The target is the chromosome partition protein Smc from Cyanophyceae.

Target sequence: MQDADMFILPSYYENFGIAVAEAMATGTPVIISEGVYIWPDVKNYDAGWVTTLDVDALTQAIETAILSPEIREERGKNAYQLVKDKYSWSAIAQQVIEAYHNLNN

Starting binder sequence: MSVYAIIIRRDDNGKKANRIHVNPDSDELLEILIAALRKVRKNRKVRFEVSFRYGGKTVRRVVDGDKPTVTRFRDRKED

Predicted structure:
């Protein structure tokens, strides 16, 4: 698991994408589609590639990831940072605490 | 249902080069992914080893040595 160069989830519907978050937690950049709920975070953090679900788009993303080790490594670091910032148990717990606090006010 | 696959690209010397984990969630998406991988191989003349994880522990292994064996899961029968 920790020696992966990239993780790919081409999906029409994926609520959170636990498998994606697990890959990112190991510093692995991801290739996902807009069907994966967390795709805006992946795009905003530059934590991988967000593609449409077609052969040519996916081909281009995979080629770029394979041929650009420096980009893969940088996006993997961004993916790890994204998990730390928003998807860690402590980050998730804080979001739940804030939501609960807002409902009580 | 989740499909999880491990794809390892090897260089000309058989050394491990790239390891790609995939998790397509349908047979259609698996076909798209396989087509994309074949196109990458054709464009860059690289080799892949592809392993799929389906239904938890089910692994469908594809070895891209002299004879690539990436097979769509739901190919039509010979009928």
């Amino acid at each position: 698991m920790q020696d992966a160069d990239m993780f790919i989830l081409p999906s029409y519907y994926e609520n959170f994408g636990i498998a994606v978050a697990e890959a990112m937690a190991t510093g692995t950049p991801v290739i996902i589609s807009e069907g994966v709920y967390i795709w805006p975070d992946v795009k905003n953090y530059d934590a991988g590639w967000v593609t449409t679900l077609d052969v040519d788009a996916l081909t281009q993303a995979i080629e770029t990831a394979i041929l650009s080790p420096e980009i893969r490594e940088e996006r993997g670091k961004n993916a790890y940072q994204l998990v730390k910032d928003k998807y860690s148990w402590s980050a998730i717990a804080q979001q739940v605490i804030e939501a609960y606090h807002n409902l009580n006010n | 249902m989740s499909v999880y696959a491990i794809i390892i690209r090897r260089d000309d010397n058989g050394k491990k080069a790239n390891r790609i984990h995939v998790n397509p969630d349908s047979d259609e998406l698996l076909e798209i992914l396989i087509a994309a991988l074949r196109k990458v191989r054709k464009n860059r003349k690289v080799r892949f080893e592809v392993s799929f994880r389906y239904g938890g522990k089910t692994v469908r292994r594809v070895v891209d040595g002299d004879k690539p064996t990436v097979t769509r899961f739901r190919d039509r029968k010979e009928d």

All structures here are generated by a model, and every effect on binding is predicted from them rather than measured.

The first candidate swaps the binder's asparagine 18 to histidine and valine 40 to isoleucine. It is predicted to perform on par with the starting design, which remains the template. His18, on the second strand, gains a hydrogen bond to the target's Asp5 but loses touch with its Ile66. Ile40, on the first helix, meets the same target residues as valine: Thr59, Ile62 and Glu63.

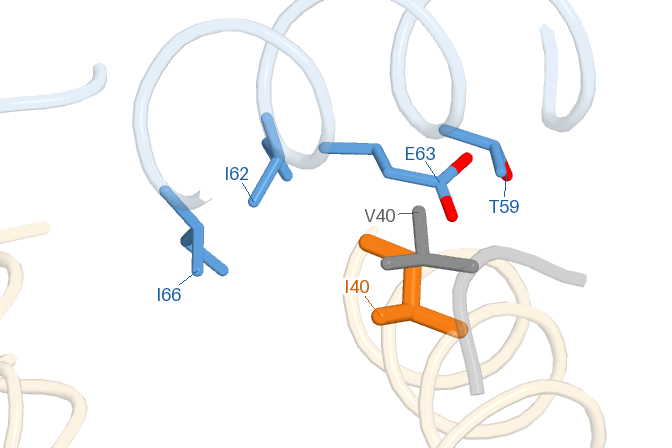
Valine 40 to isoleucine beside the target's Thr59, Ile62, Glu63 and Ile66, with the old side chain gray, the new one orange and target residues blue. Dashes in these pictures mark polar contacts in a single prediction; the discussion ignores those that don't recur across predictions.

Asparagine 18 to threonine and alanine 36 to methionine are set against the template, and modelled binding is far inferior. The model cannot place this binder reliably. Ala36 lies against the target's Leu58 and Thr59, where a long methionine may lack room, although the threonine could share the blame.

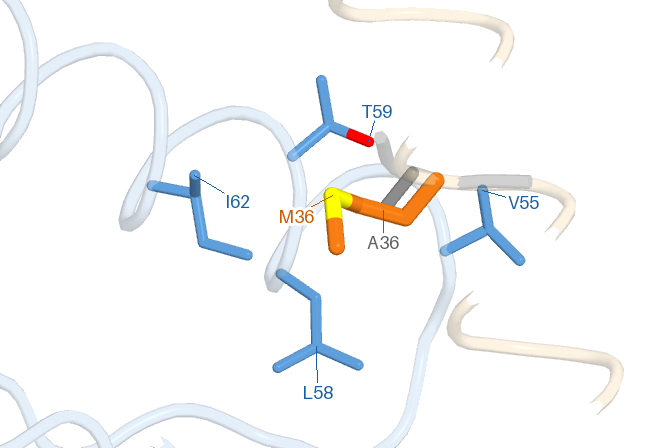
Alanine 36 to methionine near the target's Val55, Leu58, Thr59 and Ile62.

With alanine 17 to isoleucine and arginine 44 to leucine, predicted binding is stronger, and this candidate becomes the template. Position 17 only grazes the target's Asp5 in either form. In the loop after the helix, Arg44 reached only the target's Leu67, whereas Leu44 also covers Glu63 and Ile66. A nonpolar side chain on this largely greasy patch is the likelier source of the gain.

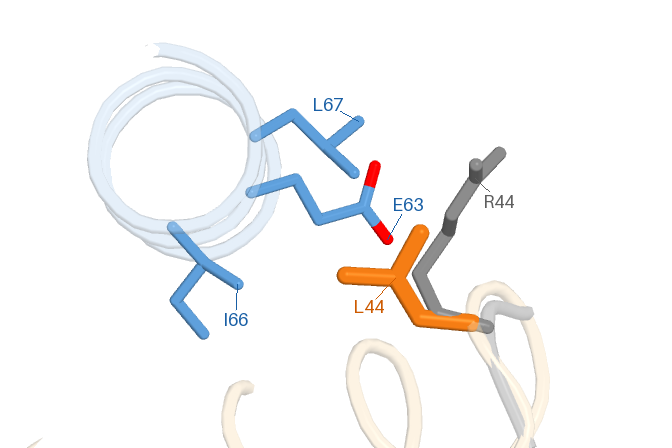
Arginine 44 to leucine beside the target's Glu63, Ile66 and Leu67.

Next come valine 22 to alanine, asparagine 23 to isoleucine and isoleucine 32 to leucine. Expected affinity improves, and all three are carried forward. Ala22 still touches the target's Ile8. Ile23 keeps the backbone hydrogen bond to that residue and offers the target's Phe7 and Leu9 a hydrocarbon in place of an amide. Leu32 adds the target's Leu53 to its contacts with Asp54 and Val55. Better nonpolar matching is plausible, but no swap can be credited alone.

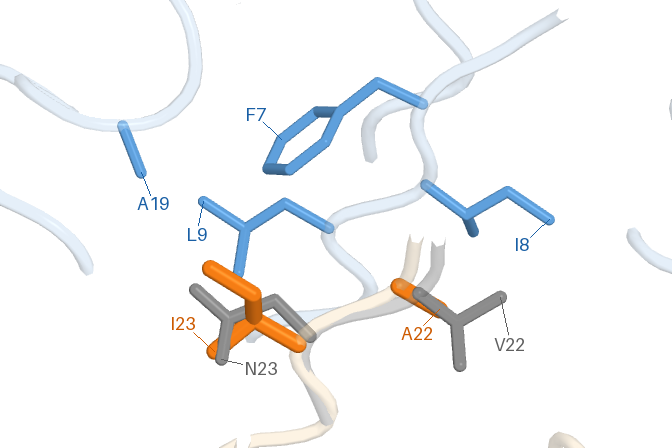
Asparagine 23 to isoleucine and valine 22 to alanine near the target's Phe7, Ile8 and Leu9.

A candidate with histidine 21 to methionine, alanine 36 to tyrosine and valine 40 to isoleucine is predicted to associate far less readily than the template. No dependable complex emerges. His21 had paired its backbone with the target's Met6 and Ile8, which methionine could also do, and Ile40 was tolerated earlier. Suspicion therefore falls on bulk at position 36.

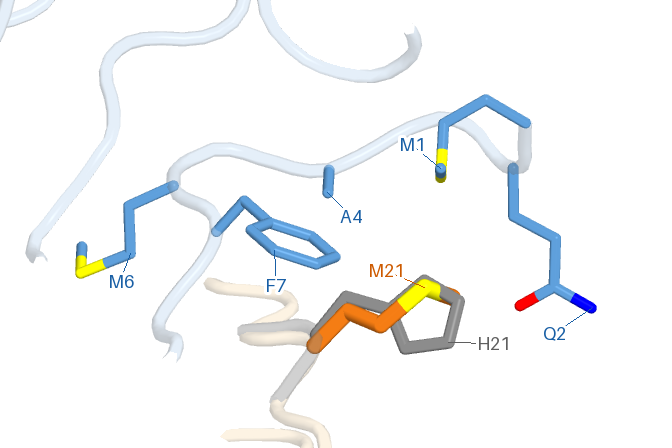
Histidine 21 to methionine near the target's Met1, Ala4, Met6 and Phe7.

With leucine 29 to tyrosine, leucine 37 to proline and aspartate 75 to lysine, the binder is expected to grip far worse. It shifts on the target. Tyr29 hydrogen-bonds to the backbone of the target's Tyr12 but gives up leucine's contacts with Pro10 and Leu53. Proline lacks the amide hydrogen a helix needs, so Pro37 may distort the binding helix. Position 75 stays clear of the target.

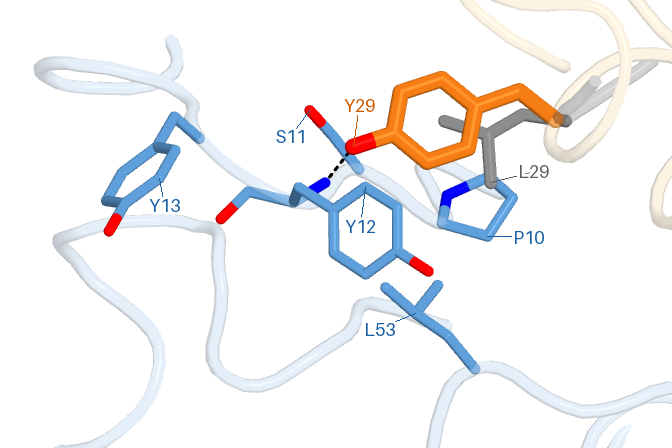
Leucine 29 to tyrosine near the target's Pro10, Ser11, Tyr12 and Leu53.

Asparagine 18 to aspartate, leucine 44 to isoleucine and lysine 77 to arginine perform about as well as the template in the model, and are not kept. Asp18 forms a salt bridge with the target's Arg72 but sits near its like-charged Asp5, effects that may cancel. Ile44 preserves leucine's contacts, and position 77 makes none that last.

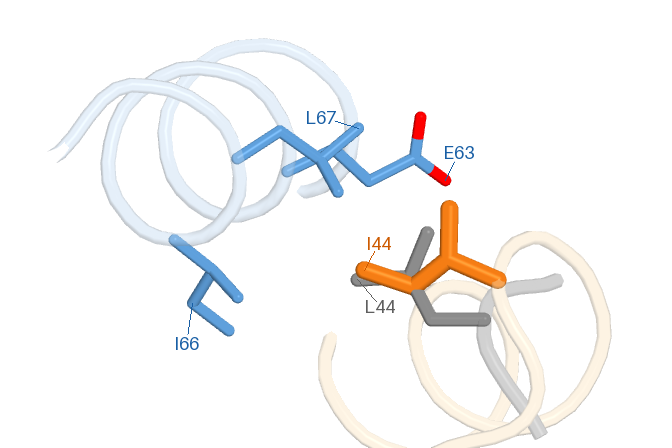
Leucine 44 to isoleucine beside the target's Glu63, Ile66 and Leu67.

When arginine 9 to valine, arginine 19 to lysine and histidine 21 to glutamine are compared with the template, computed binding is superior, and they are adopted. Val9 brushes the target's Ile66, Lys19 adds contact with its Ala4, and Gln21 keeps the contacts of histidine. The backbone hydrogen bonds to the target's Asp5, Met6 and Ile8 persist. These small differences do not clearly explain the gain.

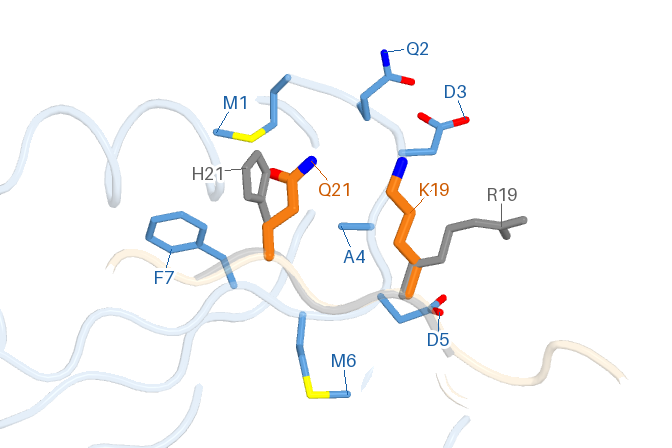
Histidine 21 to glutamine and arginine 19 to lysine along the target's Met1 to Phe7.

Methionine 1 to serine with proline 68 to serine gives stronger predicted binding and a new template. Both positions lie in loops with no lasting hold on the target before or after, so contacts offer no explanation.

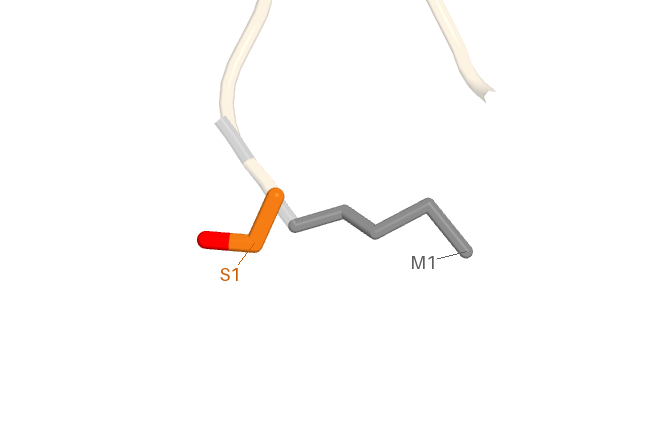
Methionine 1 to serine, with no target residue close enough to be drawn.

After glutamine 21 to glutamate, leucine 32 to histidine and valine 40 to alanine, expected affinity is essentially unchanged, and the template stays. Glu21 keeps its backbone pairing while trading the target's Phe7 for Met1. His32 hydrogen-bonds to the backbone of the target's Leu53 and still touches Val55. Ala40 reaches only the target's Glu63. The new hydrogen bond may offset some lost packing.

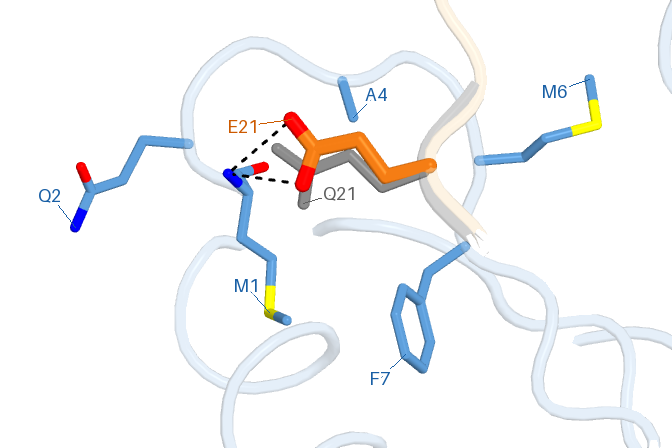
Glutamine 21 to glutamate near the target's Met1, Ala4, Met6 and Phe7.

The candidate carrying alanine 22 to valine, alanine 35 to valine and leucine 44 to methionine is modelled as associating less readily, and is dropped. Each swapped residue keeps its partners, including the target's Ile8 for position 22 and Val55 for position 35. Elsewhere, the binder's Gln21 leaves the target's Ala4, and its Leu29 leaves Pro10. The larger valines may disturb the fit without adding useful contact.

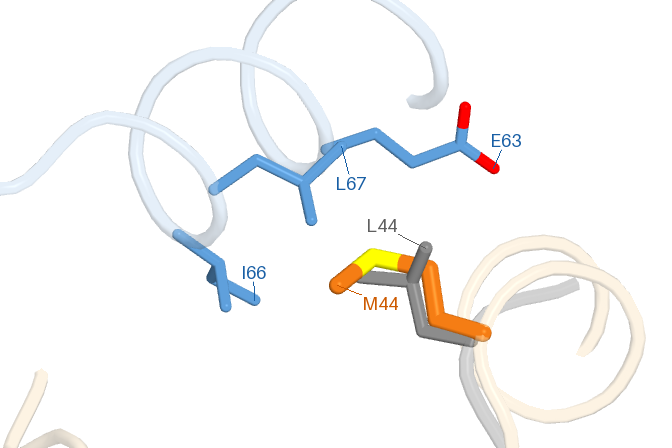
Leucine 44 to methionine beside the target's Glu63, Ile66 and Leu67.

With leucine 33 to alanine, alanine 36 to methionine and lysine 39 to methionine, the predicted grip is far worse. The model finds no trustworthy arrangement. Methionine cannot make the salt bridge from Lys39 to the target's Asp56, and alanine probably forfeits Leu33's light contacts with the target's Ile8, Leu58 and Ile62. A large residue at position 36 again accompanies the collapse.

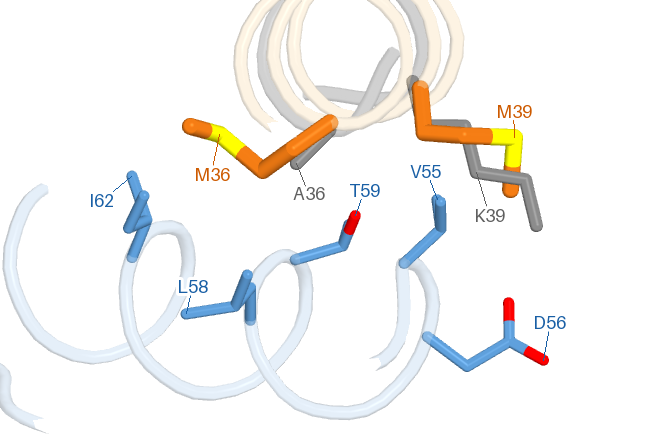
Alanine 36 to methionine and lysine 39 to methionine near the target's Val55, Asp56, Leu58, Thr59 and Ile62.

Alanine 36 to serine, valine 40 to isoleucine and arginine 41 to valine are predicted to outperform the template, and this candidate replaces it. Ser36 keeps alanine's contacts and adds hydrogen bonds to the target's Thr59 and the backbone of Val55. Ile40 rests on the target's Ile62 and Glu63, while Val41 stays out of contact. The binder's Pro24 and Asp25 also engage the target's Pro10. Serine, small yet able to hydrogen-bond, is a plausible contributor, though it is not tested alone.

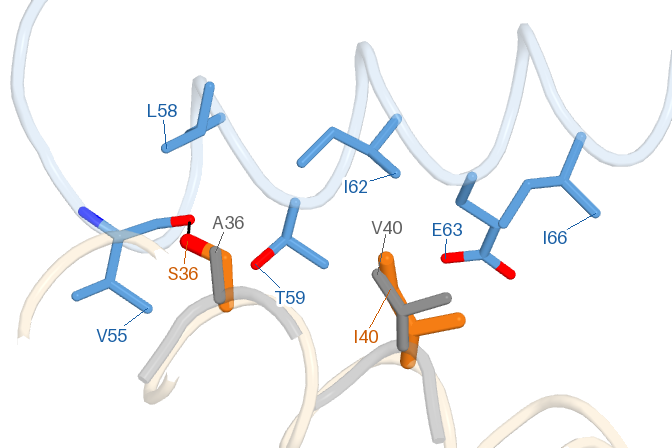
Alanine 36 to serine and valine 40 to isoleucine near the target's Val55, Leu58, Thr59, Ile62 and Glu63.

Isoleucine 7 to asparagine, proline 24 to leucine and isoleucine 34 to phenylalanine are weighed against the template, and modelled binding is inferior. Leu24 still touches the target's Pro10, but the binder's Asp25 loses its backbone hydrogen bond there, perhaps because proline had held the loop in shape. Positions 7 and 34 are out of contact and could act through the binder's fold.

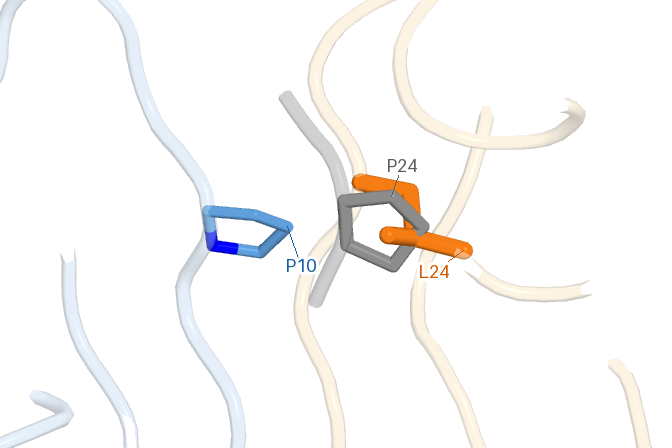
Proline 24 to leucine beside the target's Pro10.

For isoleucine 20 to glutamate, leucine 32 to alanine and lysine 39 to tyrosine, predicted binding is far weaker. The binder's placement becomes uncertain. Glutamate puts a charge where Ile20 met the target's nonpolar Met6 and Ile8, alanine shortens the side chain facing its Leu53 and Val55, and tyrosine removes the salt bridge to its Asp56. Any of these could be costly.

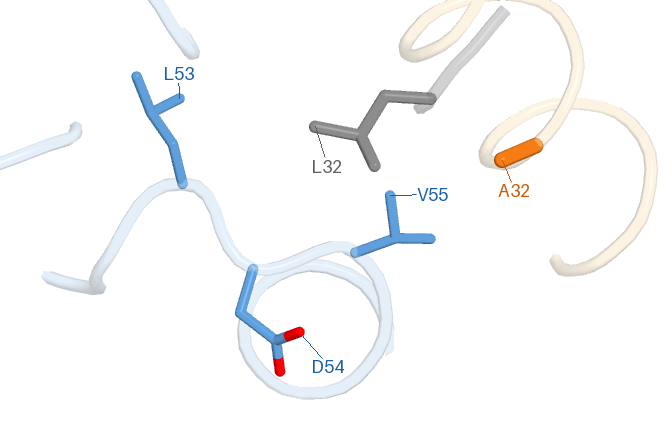
Leucine 32 to alanine near the target's Leu53, Asp54 and Val55.

Following alanine 22 to leucine, isoleucine 23 to leucine and leucine 44 to phenylalanine, expected affinity is reduced, and the template is retained. Leu22 and Phe44 find no new partners, Leu23 loses the target's Phe7, and the binder's Pro24 and Asp25 release its Pro10. As with valine, enlarging position 22 may unsettle the neighboring loop.

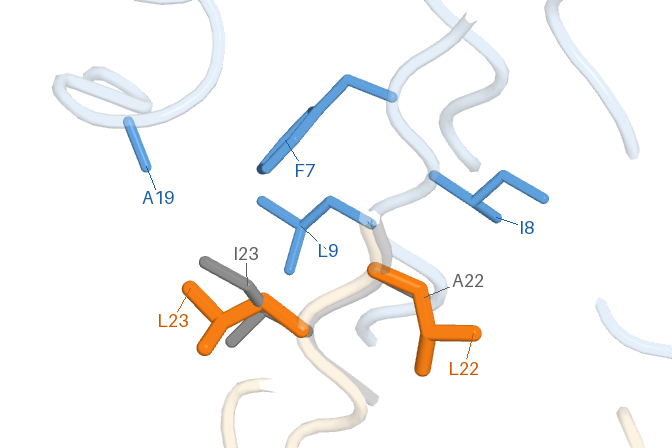
Isoleucine 23 to leucine and alanine 22 to leucine near the target's Phe7, Ile8 and Leu9.

The best design is the candidate that introduced Ser36, Ile40 and Val41 on top of the earlier adopted swaps. It is predicted to bind far better than the start, with a confidently modelled interface.

Final binder sequence: SSVYAIIIVRDDNGKKINKIQAIPDSDELLELLIASLRKIVKNLKVRFEVSFRYGGKTVRRVVDGDKSTVTRFRDRKED

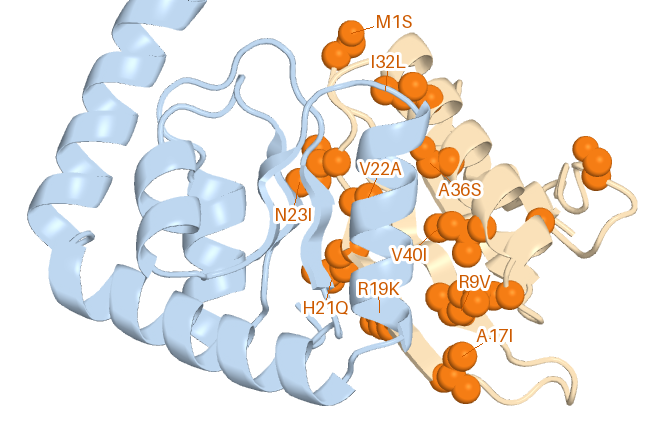
The whole final complex, with the target pale blue, the binder pale orange and side chains that differ from the start as orange spheres.

The predictions favor a binder whose strand and following loop, positions 19 to 25, form backbone hydrogen bonds with the target from Asp5 to Pro10. Along this stretch they favor nonpolar isoleucines at 20 and 23, a small alanine at 22 and proline at 24, while position 21 accepts several polar side chains.

On the binder's helix, they favor leucine at 29 and 32 against the target's Tyr12, Leu53 and Val55, a small residue at 36, preferably serine, and lysine at 39 opposite the target's Asp56. Position 40 is permissive, and leucine or isoleucine at 44 suits the patch around the target's Leu67.

The clearest thing to avoid is bulk at position 36. Larger residues at 22, a charge at 20, loss of Lys39 and proline within the helix also accompany poorer predicted binding, although each appears only alongside other swaps.